# Fitting an antibody to a helical face of ribosomal protein bS16

A helix that mixes charged, polar and oily side chains poses a chemical problem: a binder must cover the hydrocarbon without burying charges or hydrogen-bonding groups that have no partner. Such a helix lay at the centre of this site on bS16, a protein of the bacterial small ribosomal subunit.

Target sequence: MVKIRLKRMGSKFRPVYKIVAADARAPRDGKIIEALGHYNPKTKELVLNKELVSKWLSLGAKPTDTVTSLLKKQK

Starting antibody Fv: VH: QVQLVQSGAEVRKPGASVTVSCKTSGYTFLDYNIVWVRQAPGQGLEWMGVILTRKDFPYFAQKFKGRVTLTRDTSTSTVFMELSSLRSDDTAIYYCARDYLGSSGGKPKLYVDFWGQGTLVTVSS VL: DIVMTQSPLSLPVTPGEAASISCRSSQSLLIFFGLILLDWYLQKPGQSPQLLIYLVSDRFTGVPHRFSGSGSGTEFTLKISRVEAEDVGVYYCMQLLKGHTFGQGTKVEIK

Co-folded model of the target and the binder:
Amino acid sequence: MVKIRLKRMGSKFRPVYKIVAADARAPRDGKIIEALGHYNPKTKELVLNKELVSKWLSLGAKPTDTVTSLLKKQK
Amino acid sequence: QVQLVQSGAEVRKPGASVTVSCKTSGYTFLDYNIVWVRQAPGQGLEWMGVILTRKDFPYFAQKFKGRVTLTRDTSTSTVFMELSSLRSDDTAIYYCARDYLGSSGGKPKLYVDFWGQGTLVTVSS
Amino acid sequence: DIVMTQSPLSLPVTPGEAASISCRSSQSLLIFFGLILLDWYLQKPGQSPQLLIYLVSDRFTGVPHRFSGSGSGTEFTLKISRVEAEDVGVYYCMQLLKGHTFGQGTKVEIK
């Protein structure tokens, strides 16, 4: 099963996340299938590749609750 | 001009495997995915799966998991579908088709636009 | 799995009449970004399927304007304003939200 989830990047004082498609069994910081965007929780900046997100959703990839919340805020 | 040309008709006995090829031309192979759909005689269309050509990553309909293998050869712009453990109800025309992903005016677009000619696979004892 | 249900399954028409085909999904096909993942295909006798309409209402290149699509949520409609002899065949809706699932098909034929 493929999930759309956050992958932590940056430092513990300046966390930045990639939004990724990854196998559900892969380690959180491990191999990904594809990068779909990034998110900075401090600035609230969200950058998405909408085409790739839409493709992975169309293939049945399941976003985590956190990613779902982020996607709902996107206009 | 976009073309998807499939290999010729096949006859198999139950329990065997079959491979259908889909050679593409007229577009950049890795920019599009390839879906596989079958149609049993007198029946509707049934989706089997898709291969993400750039990632070499297959997705399968649940019904076909474990029996279908999708592969690609970038040097020949060709996709292969292998169906194993054939049964008589696998008799069908098998289609490959191009799966488009793009955007216009910032809005994503997804559709299946060009289809191969179909390959009849007959499974009989 | 998402089930796609078409009605009618058979639609005899007189040339020049309007035709209307309904498609219902077992769940909403709306995803993020305002996309509704529903396409329409025509399979003419002896041919491979061909794309008519994508994203509910967008006509594919070269498709005549007599074809139009509409709908939202779980209910969708394909309309042919004036049926021509070349429009005979089987029409399928297809969802693209979780893989691809086709409706049963609607056979349009001249009576």
């Amino acid at each position: 099963m493929v999930k759309i989830r956050l992958k932590r990047m940056g430092s513990k004082f300046r966390p930045v996340y990639k939004i990724v498609a990854a196998d559900a069994r892969a380690p959180r910081d491990g191999k990904i299938i594809e990068a779909l965007g990034h998110y900075n929780p401090k600035t609230k900046e969200l950058v998405l590749n909408k085409e790739l997100v839409s493709k992975w959703l169309s293939l049945g990839a399941k976003p985590t609750d956190t990613v779902t919340s982020l996607l709902k805020k996107q206009k | 001009q976009v073309q998807l040309v499939q290999s010729g008709a096949e006859v198999r006995k139950p329990g065997a495997s079959v491979t259908v090829s889909c050679k593409t031309s007229g577009y950049t192979f890795l920019d599009y995915n390839i879906v596989w759909v079958r149609q049993a005689p007198g029946q509707g269309l049934e989706w089997m799966g898709v291969i993400l050509t750039r990632k070499d990553f297959p997705y399968f309909a649940q019904k076909f998991k474990g029996r279908v293998t999708l592969t690609r050869d970038t040097s020949t712009s060709t996709v292969f579908m292998e169906l194993s453990s054939l049964r008589s109800d696998d008799t069908a025309i098998y289609y490959c088709a191009r799966d488009y992903l793009g955007s216009s005016g910032g809005k994503p677009k997804l559709y299946v636009d060009f289809w191969g000619q179909g390959t009849l696979v007959t499974v009989s004892s | 799995d998402i089930v796609m249900t078409q009605s009618p399954l058979s639609l005899p028409v007189t040339p020049g009449e309007a035709a209307s085909i309904s498609c219902r999904s077992s769940q909403s096909l709306l995803i993020f970004f305002g996309l509704i993942l529903l396409d329409w295909y025509l399979q003419k006798p002896g041919q491979s399927p061909q794309l008519l309409i994508y994203l509910v209402s967008d006509r594919f290149t070269g498709v005549p304007h007599r074809f139009s699509g509409s709908g939202s949520g779980t209910e969708f409609t394909l309309k042919i304003s004036r049926v021509e002899a070349e429009d005979v065949g089987v029409y399928y809706c297809m969802q693209l939200l979780k893989g691809h699932t086709f409706g049963q098909g609607t056979k349009v034929e001249i009576k």

The structures and outcomes below came from computational modelling and are plausible but experimentally untested. Residues are numbered sequentially along each chain, without an antibody numbering scheme.

The central helix spanned target K50 to L59, flanked by strand residues V2, I33 and E34 and by a second helix bearing T68, L71 and K72. Each design was built on, and compared with, the best one so far, called the template.

## Heavy-chain K to R at position 55 and P to Q at position 108

Heavy-chain K55 hydrogen-bonded to the backbone of target I33 and lay against target E34, while heavy-chain P108 rested on target K50 and E51. With R and Q in their places, predicted binding was essentially unchanged, and the template stayed.

Heavy-chain R55 kept the backbone bond but left target E34. Heavy-chain Q108 retained proline's contacts and bonded to target S54, but neighbouring packing loosened. Gains and losses may have cancelled.

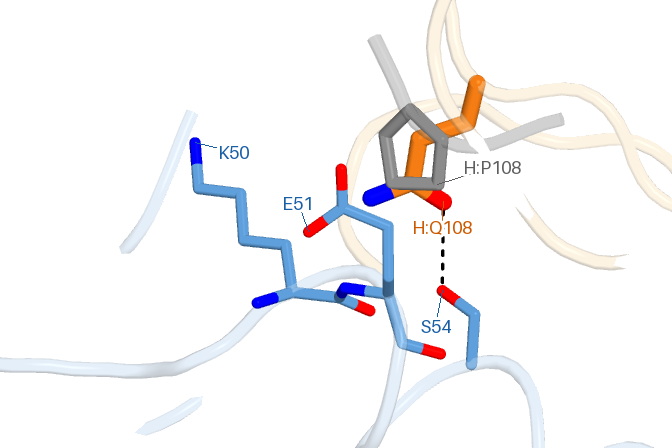
Heavy-chain P to Q at position 108 beside target K50, E51 and S54, with the old side chain gray, the new one orange and target residues blue. Here and below, any dashes link polar atoms that lie close in one sampled model; the description keeps to bonds found in a majority of the models.

## Heavy-chain N to D at position 33 and light-chain F to Y at position 32

Heavy-chain N33 only grazed target K55, and light-chain F32 lay against target L57, T68, L71 and K72. The design with D and Y outperformed the template in silico and replaced it.

Heavy-chain D33 formed a salt bridge with target K55, while light-chain Y32 kept the ring's contacts except target T68. The new charge pair was a plausible cause, although neither substitution was tested alone.

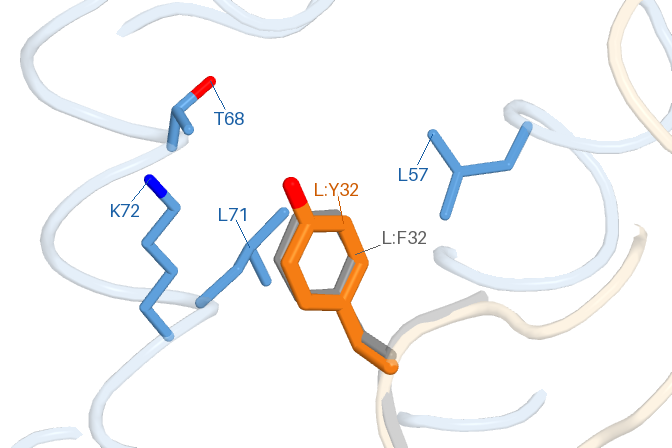
Light-chain F to Y at position 32, with target L57, T68, L71 and K72.

## Heavy-chain L to E at position 52

Heavy-chain L52, which packed against target W56, became E. Predicted affinity decreased sharply, and the substitution was discarded.

The model could no longer place the antibody with confidence. A carboxylate is costly to strip of water, and the tryptophan probably offered little compensation.

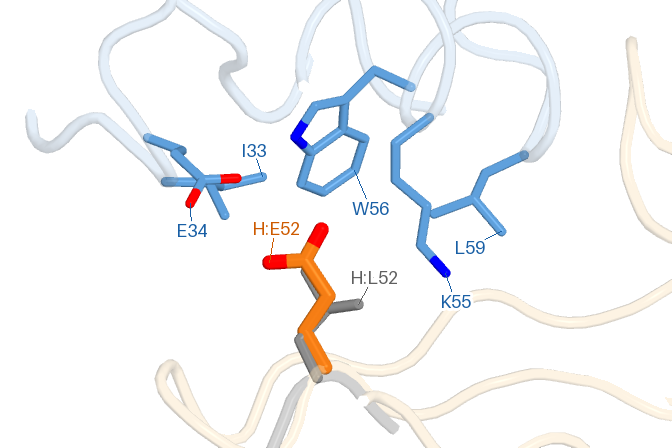
Heavy-chain L to E at position 52, overlaid on the template's pose, with target I33, E34, K55, W56 and L59.

## Light-chain I to N at position 31

Light-chain I31 sat against target S54 and was replaced by N. This design ranked better and became the template.

Light-chain N31 hydrogen-bonded to that serine, and the backbone of light-chain L96 gained a bond to target S58. An amide apparently suited this polar part of the helix better than a hydrocarbon unable to pair with a hydroxyl.

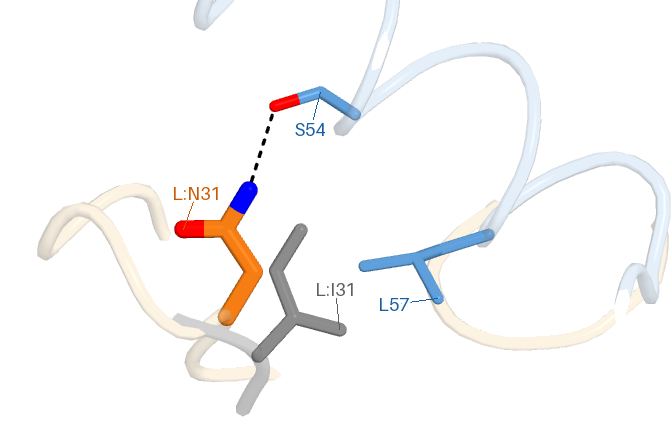
Light-chain I to N at position 31, with target S54 and L57.

## Light-chain N to Y at position 31

Light-chain N31, now bonded to target S54, was exchanged for Y. The design ranked far worse, so N remained.

No reliable binding arrangement emerged. Tyrosine can also hydrogen-bond, but its ring was probably too large for a place that had accommodated isoleucine and asparagine.

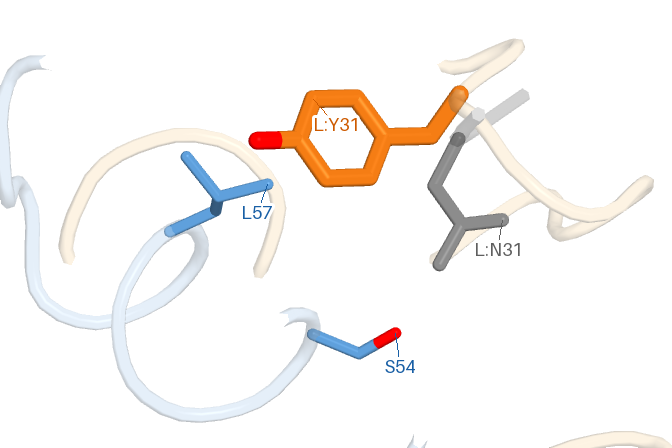
Light-chain N to Y at position 31, with target S54 and L57.

## Heavy-chain P to Y at position 108, light-chain L to I at position 35 and L to V at position 97

Heavy-chain P108 contacted target K50 and E51. Light-chain L35 brushed target S54, and light-chain L97 skimmed target L57 and S58. With Y, I and V respectively, predicted binding was reduced, and the template was retained.

Heavy-chain Y108 touched only target E51, light-chain I35 made no lasting contact, and light-chain V97 stayed marginal. The bond from light-chain L96 to target S58 also disappeared. The fit along the helix seemed looser, but no single substitution could be blamed.

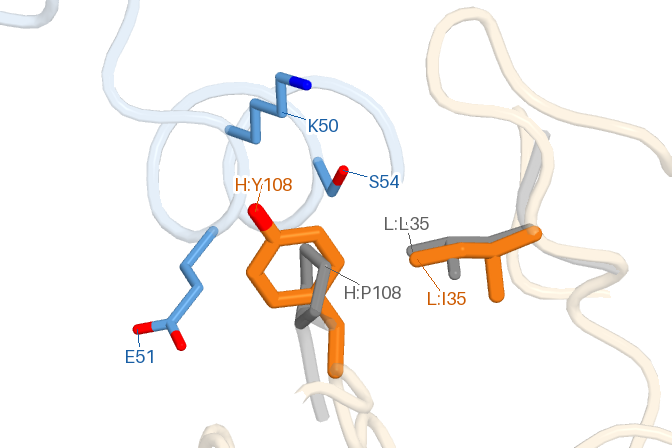
Heavy-chain P to Y at position 108 and light-chain L to I at position 35, with target K50, E51 and S54.

## Heavy-chain S to I at position 103, light-chain L to S at position 96 and L to M at position 97

Heavy-chain S103 hydrogen-bonded to target E51, the light-chain L96 backbone bonded to target S58, and light-chain L97 remained peripheral. Substituting I, S and M gave a design that badly underperformed in silico and was dropped.

Heavy-chain I103 still touched target E51 but could not bond through its side chain. Light-chain S96 lost the backbone bond, and light-chain M97 added no contact. The missing hydrogen bonds may have contributed, though the substitutions' effects were inseparable.

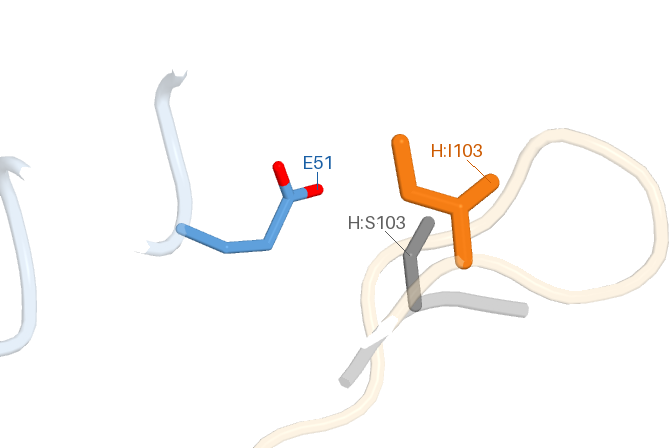
Heavy-chain S to I at position 103, with target E51.

## Light-chain Y to N at position 32

Light-chain Y32 covered target L57, L71 and K72 before its change to N. Predicted affinity decreased steeply, and Y was kept.

Light-chain N32 made only glancing contacts, and some heavy-chain packing vanished too. The small amide probably could not replace a ring spanning the leucines of both target helices.

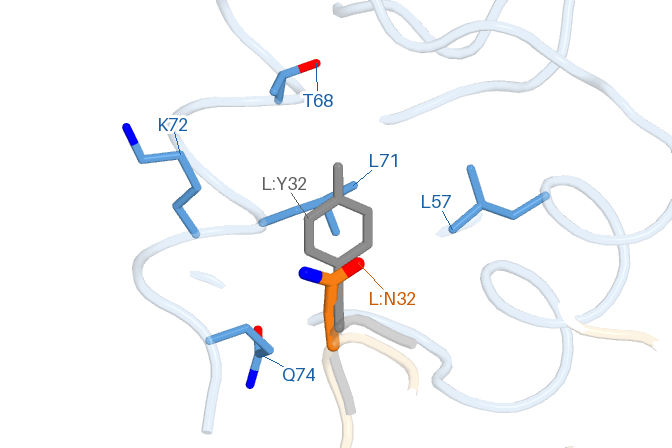
Light-chain Y to N at position 32, with target L57, T68, L71, K72 and Q74.

## Light-chain F to Q at position 33

Light-chain F33 nestled among target L48, K50, V53 and Q74. The design carrying Q ranked worse and was set aside.

Light-chain Q33 hydrogen-bonded to target S54 and the backbone of target K50, but the ring's packing was gone, as was the bond from light-chain N31 to target S54. New hydrogen bonds apparently did not repay the loss of nonpolar contact.

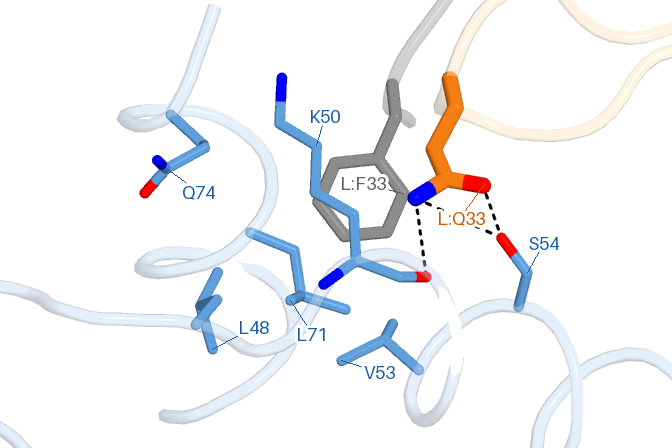
Light-chain F to Q at position 33, with target L48, K50, V53, S54, L71 and Q74.

## Heavy-chain F to Y at position 57 and light-chain F to R at position 33

Heavy-chain F57 packed against target V2, I33 and W56, and light-chain F33 occupied its patch around target L48 and V53. With Y and R respectively, predicted binding was greatly reduced, and both phenylalanines were retained.

The complex had no dependable modelled structure. Arginine brought positive charge to an oily patch near target K50, while tyrosine added a hydroxyl in nonpolar surroundings. Either could have been responsible.

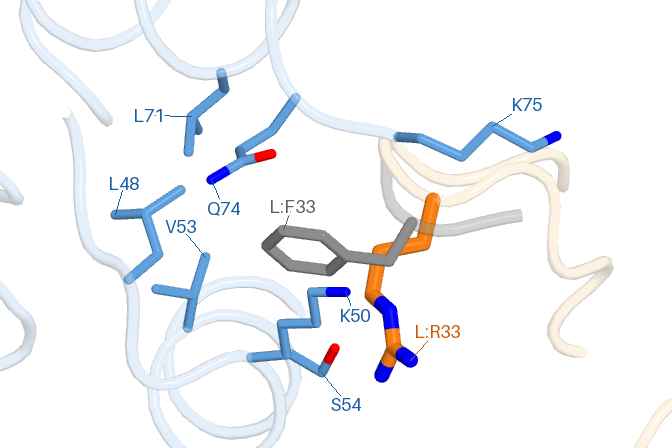
Light-chain F to R at position 33, with target L48, K50, V53, S54, L71, Q74 and K75.

## Heavy-chain K to S at position 55 and L to V at position 101

In this template, heavy-chain K55 leaned on target E34, and heavy-chain L101 on target E51, L52 and K55. Shortening them to S and V increased predicted affinity, and the design became the template.

Heavy-chain V101 preserved leucine's contacts, while heavy-chain S55 merely brushed target I33. Elsewhere, heavy-chain L110 shifted from target S54 to E51, the light-chain G99 backbone bonded further to target S58, and heavy-chain S103 let go of target E51, so its bond was dispensable here. Smaller side chains may have let the loops settle, but the contacts gave no clear explanation.

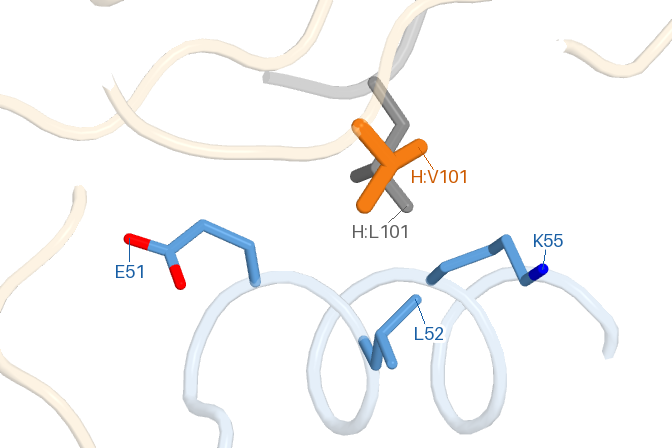
Heavy-chain L to V at position 101, with target E51, L52 and K55.

## Heavy-chain L to I at position 52 and light-chain L to N at position 97

Heavy-chain L52 rested on target W56, and light-chain L97 was just within reach of target L57 and S58. The design with I and N underperformed in silico, leaving the template in place.

Both new residues kept the same partners, and heavy-chain S55 even gained packing against target I33. The contacts did not explain the decline.

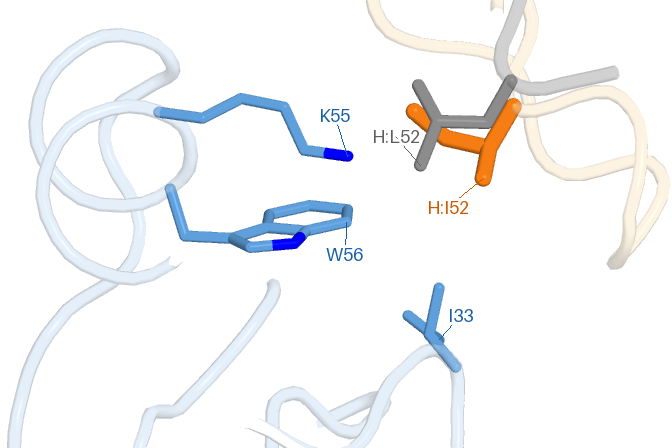
Heavy-chain L to I at position 52, with target I33, K55 and W56.

## Light-chain Y to W at position 32 and F to W at position 33

Together, light-chain Y32 and F33 covered target L48, K50, V53, L57, L71, K72 and Q74. When both became W, the design ranked far worse and was not carried forward.

Light-chain W32 packed only on target L71, with a backbone bond to target K75, and light-chain W33 only on target K50. The larger rings reached less of the patch, suggesting that they could not fit side by side.

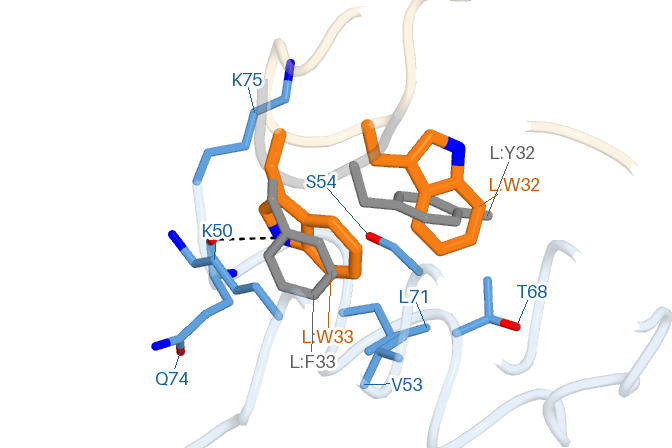
Light-chain Y to W at position 32 and F to W at position 33, with target K50, V53, S54, T68, L71, Q74 and K75.

## Heavy-chain S to Q at position 55, P to S at position 108 and V to I at position 112

Heavy-chain S55 grazed target I33, heavy-chain P108 lay on target K50 and E51, and heavy-chain V112 had no persistent target contact. With Q, S and I, predicted binding was improved, making this design the template.

Heavy-chain Q55 packed against target I33 and hydrogen-bonded to target E34. Heavy-chain S108 bonded to target E51, while heavy-chain I112 remained out of contact. Pairing donors with the glutamates probably helped, although the credit could not be divided.

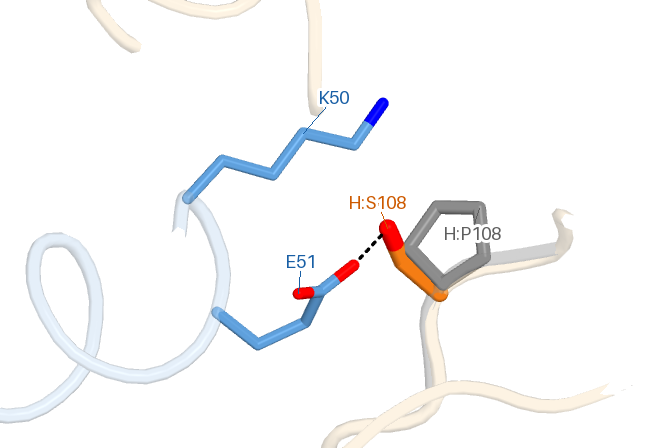
Heavy-chain P to S at position 108, with target K50 and E51.

## Heavy-chain Y to K at position 59 and light-chain G to E at position 99

Heavy-chain Y59 packed against target L59, and light-chain G99 bonded through its backbone to target S58. With K and E, the design ranked about level, so the template stood.

Heavy-chain K59 kept the packing and bonded to the backbone of target L59. Light-chain E99 preserved the backbone-to-backbone bond, although other bonding to target S58 was lost. This end of the helix seemed tolerant, perhaps because backbone bonds can survive a change of side chain.

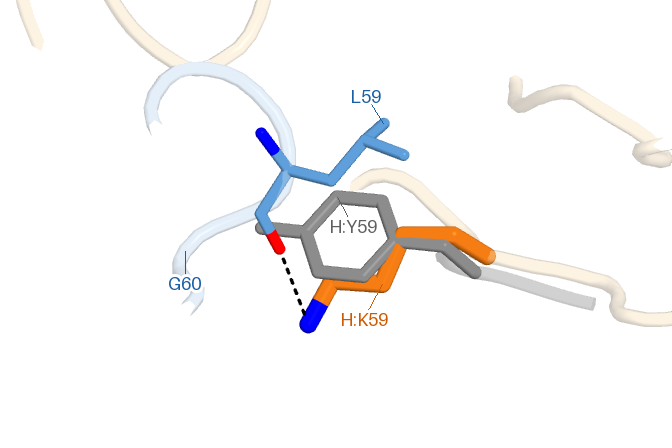
Heavy-chain Y to K at position 59, with target L59 and G60.

## Heavy-chain S to Q at position 108

Heavy-chain S108, which touched and hydrogen-bonded to target E51, became Q. Predicted affinity decreased, and S was retained.

Heavy-chain Q108 still touched the glutamate but no longer bonded to it. Glutamine had been tolerated in place of proline in an earlier paired substitution, but proline had no side-chain bond to lose. Serine's short reach probably positioned its donor better.

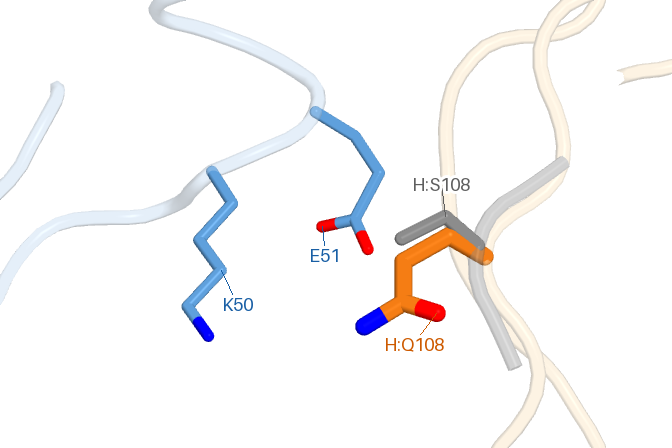
Heavy-chain S to Q at position 108, with target K50 and E51.

## What the predictions favored at this site

The best design was the template that introduced heavy-chain Q55, S108 and I112. It also carried heavy-chain D33 and V101 and light-chain N31 and Y32. It ranked far better than the starting antibody, and its interface was modelled with confidence.

Final sequence: VH: QVQLVQSGAEVRKPGASVTVSCKTSGYTFLDYDIVWVRQAPGQGLEWMGVILTRQDFPYFAQKFKGRVTLTRDTSTSTVFMELSSLRSDDTAIYYCARDYVGSSGGKSKLYIDFWGQGTLVTVSS VL: DIVMTQSPLSLPVTPGEAASISCRSSQSLLNYFGLILLDWYLQKPGQSPQLLIYLVSDRFTGVPHRFSGSGSGTEFTLKISRVEAEDVGVYYCMQLLKGHTFGQGTKVEIK

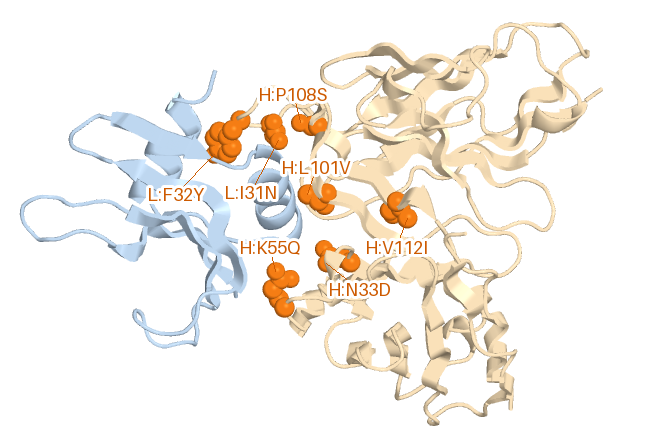
The final complex, with the target pale blue, the binder pale orange and side chains that differ from the start as orange spheres.

The predictions favored nonpolar cover on both flanks of the central helix. On one, light-chain Y32 and F33 supplied single aromatic rings for target L48, V53, L57 and L71. On the other, heavy-chain L52 and F57 covered target W56, with the phenylalanine also reaching target V2 and I33.

Polar target residues were best served by partners of suitable length: a short amide at light-chain 31 for target S54, and a small hydroxyl at heavy-chain 108 for target E51. Backbone groups at light-chain 96 and 99 held target S58. With less certainty, since they arrived alongside other substitutions, the predictions also favored an acid at heavy-chain 33 for target K55, an amide at heavy-chain 55 for target E34, and a compact hydrocarbon at heavy-chain 101.

The choices to avoid, by these predictions, were an acid at heavy-chain 52, a bulky ring at light-chain 31, and either amides or paired tryptophans at light-chain 32 and 33. Added hydrogen bonds were favored where they left the nonpolar packing intact.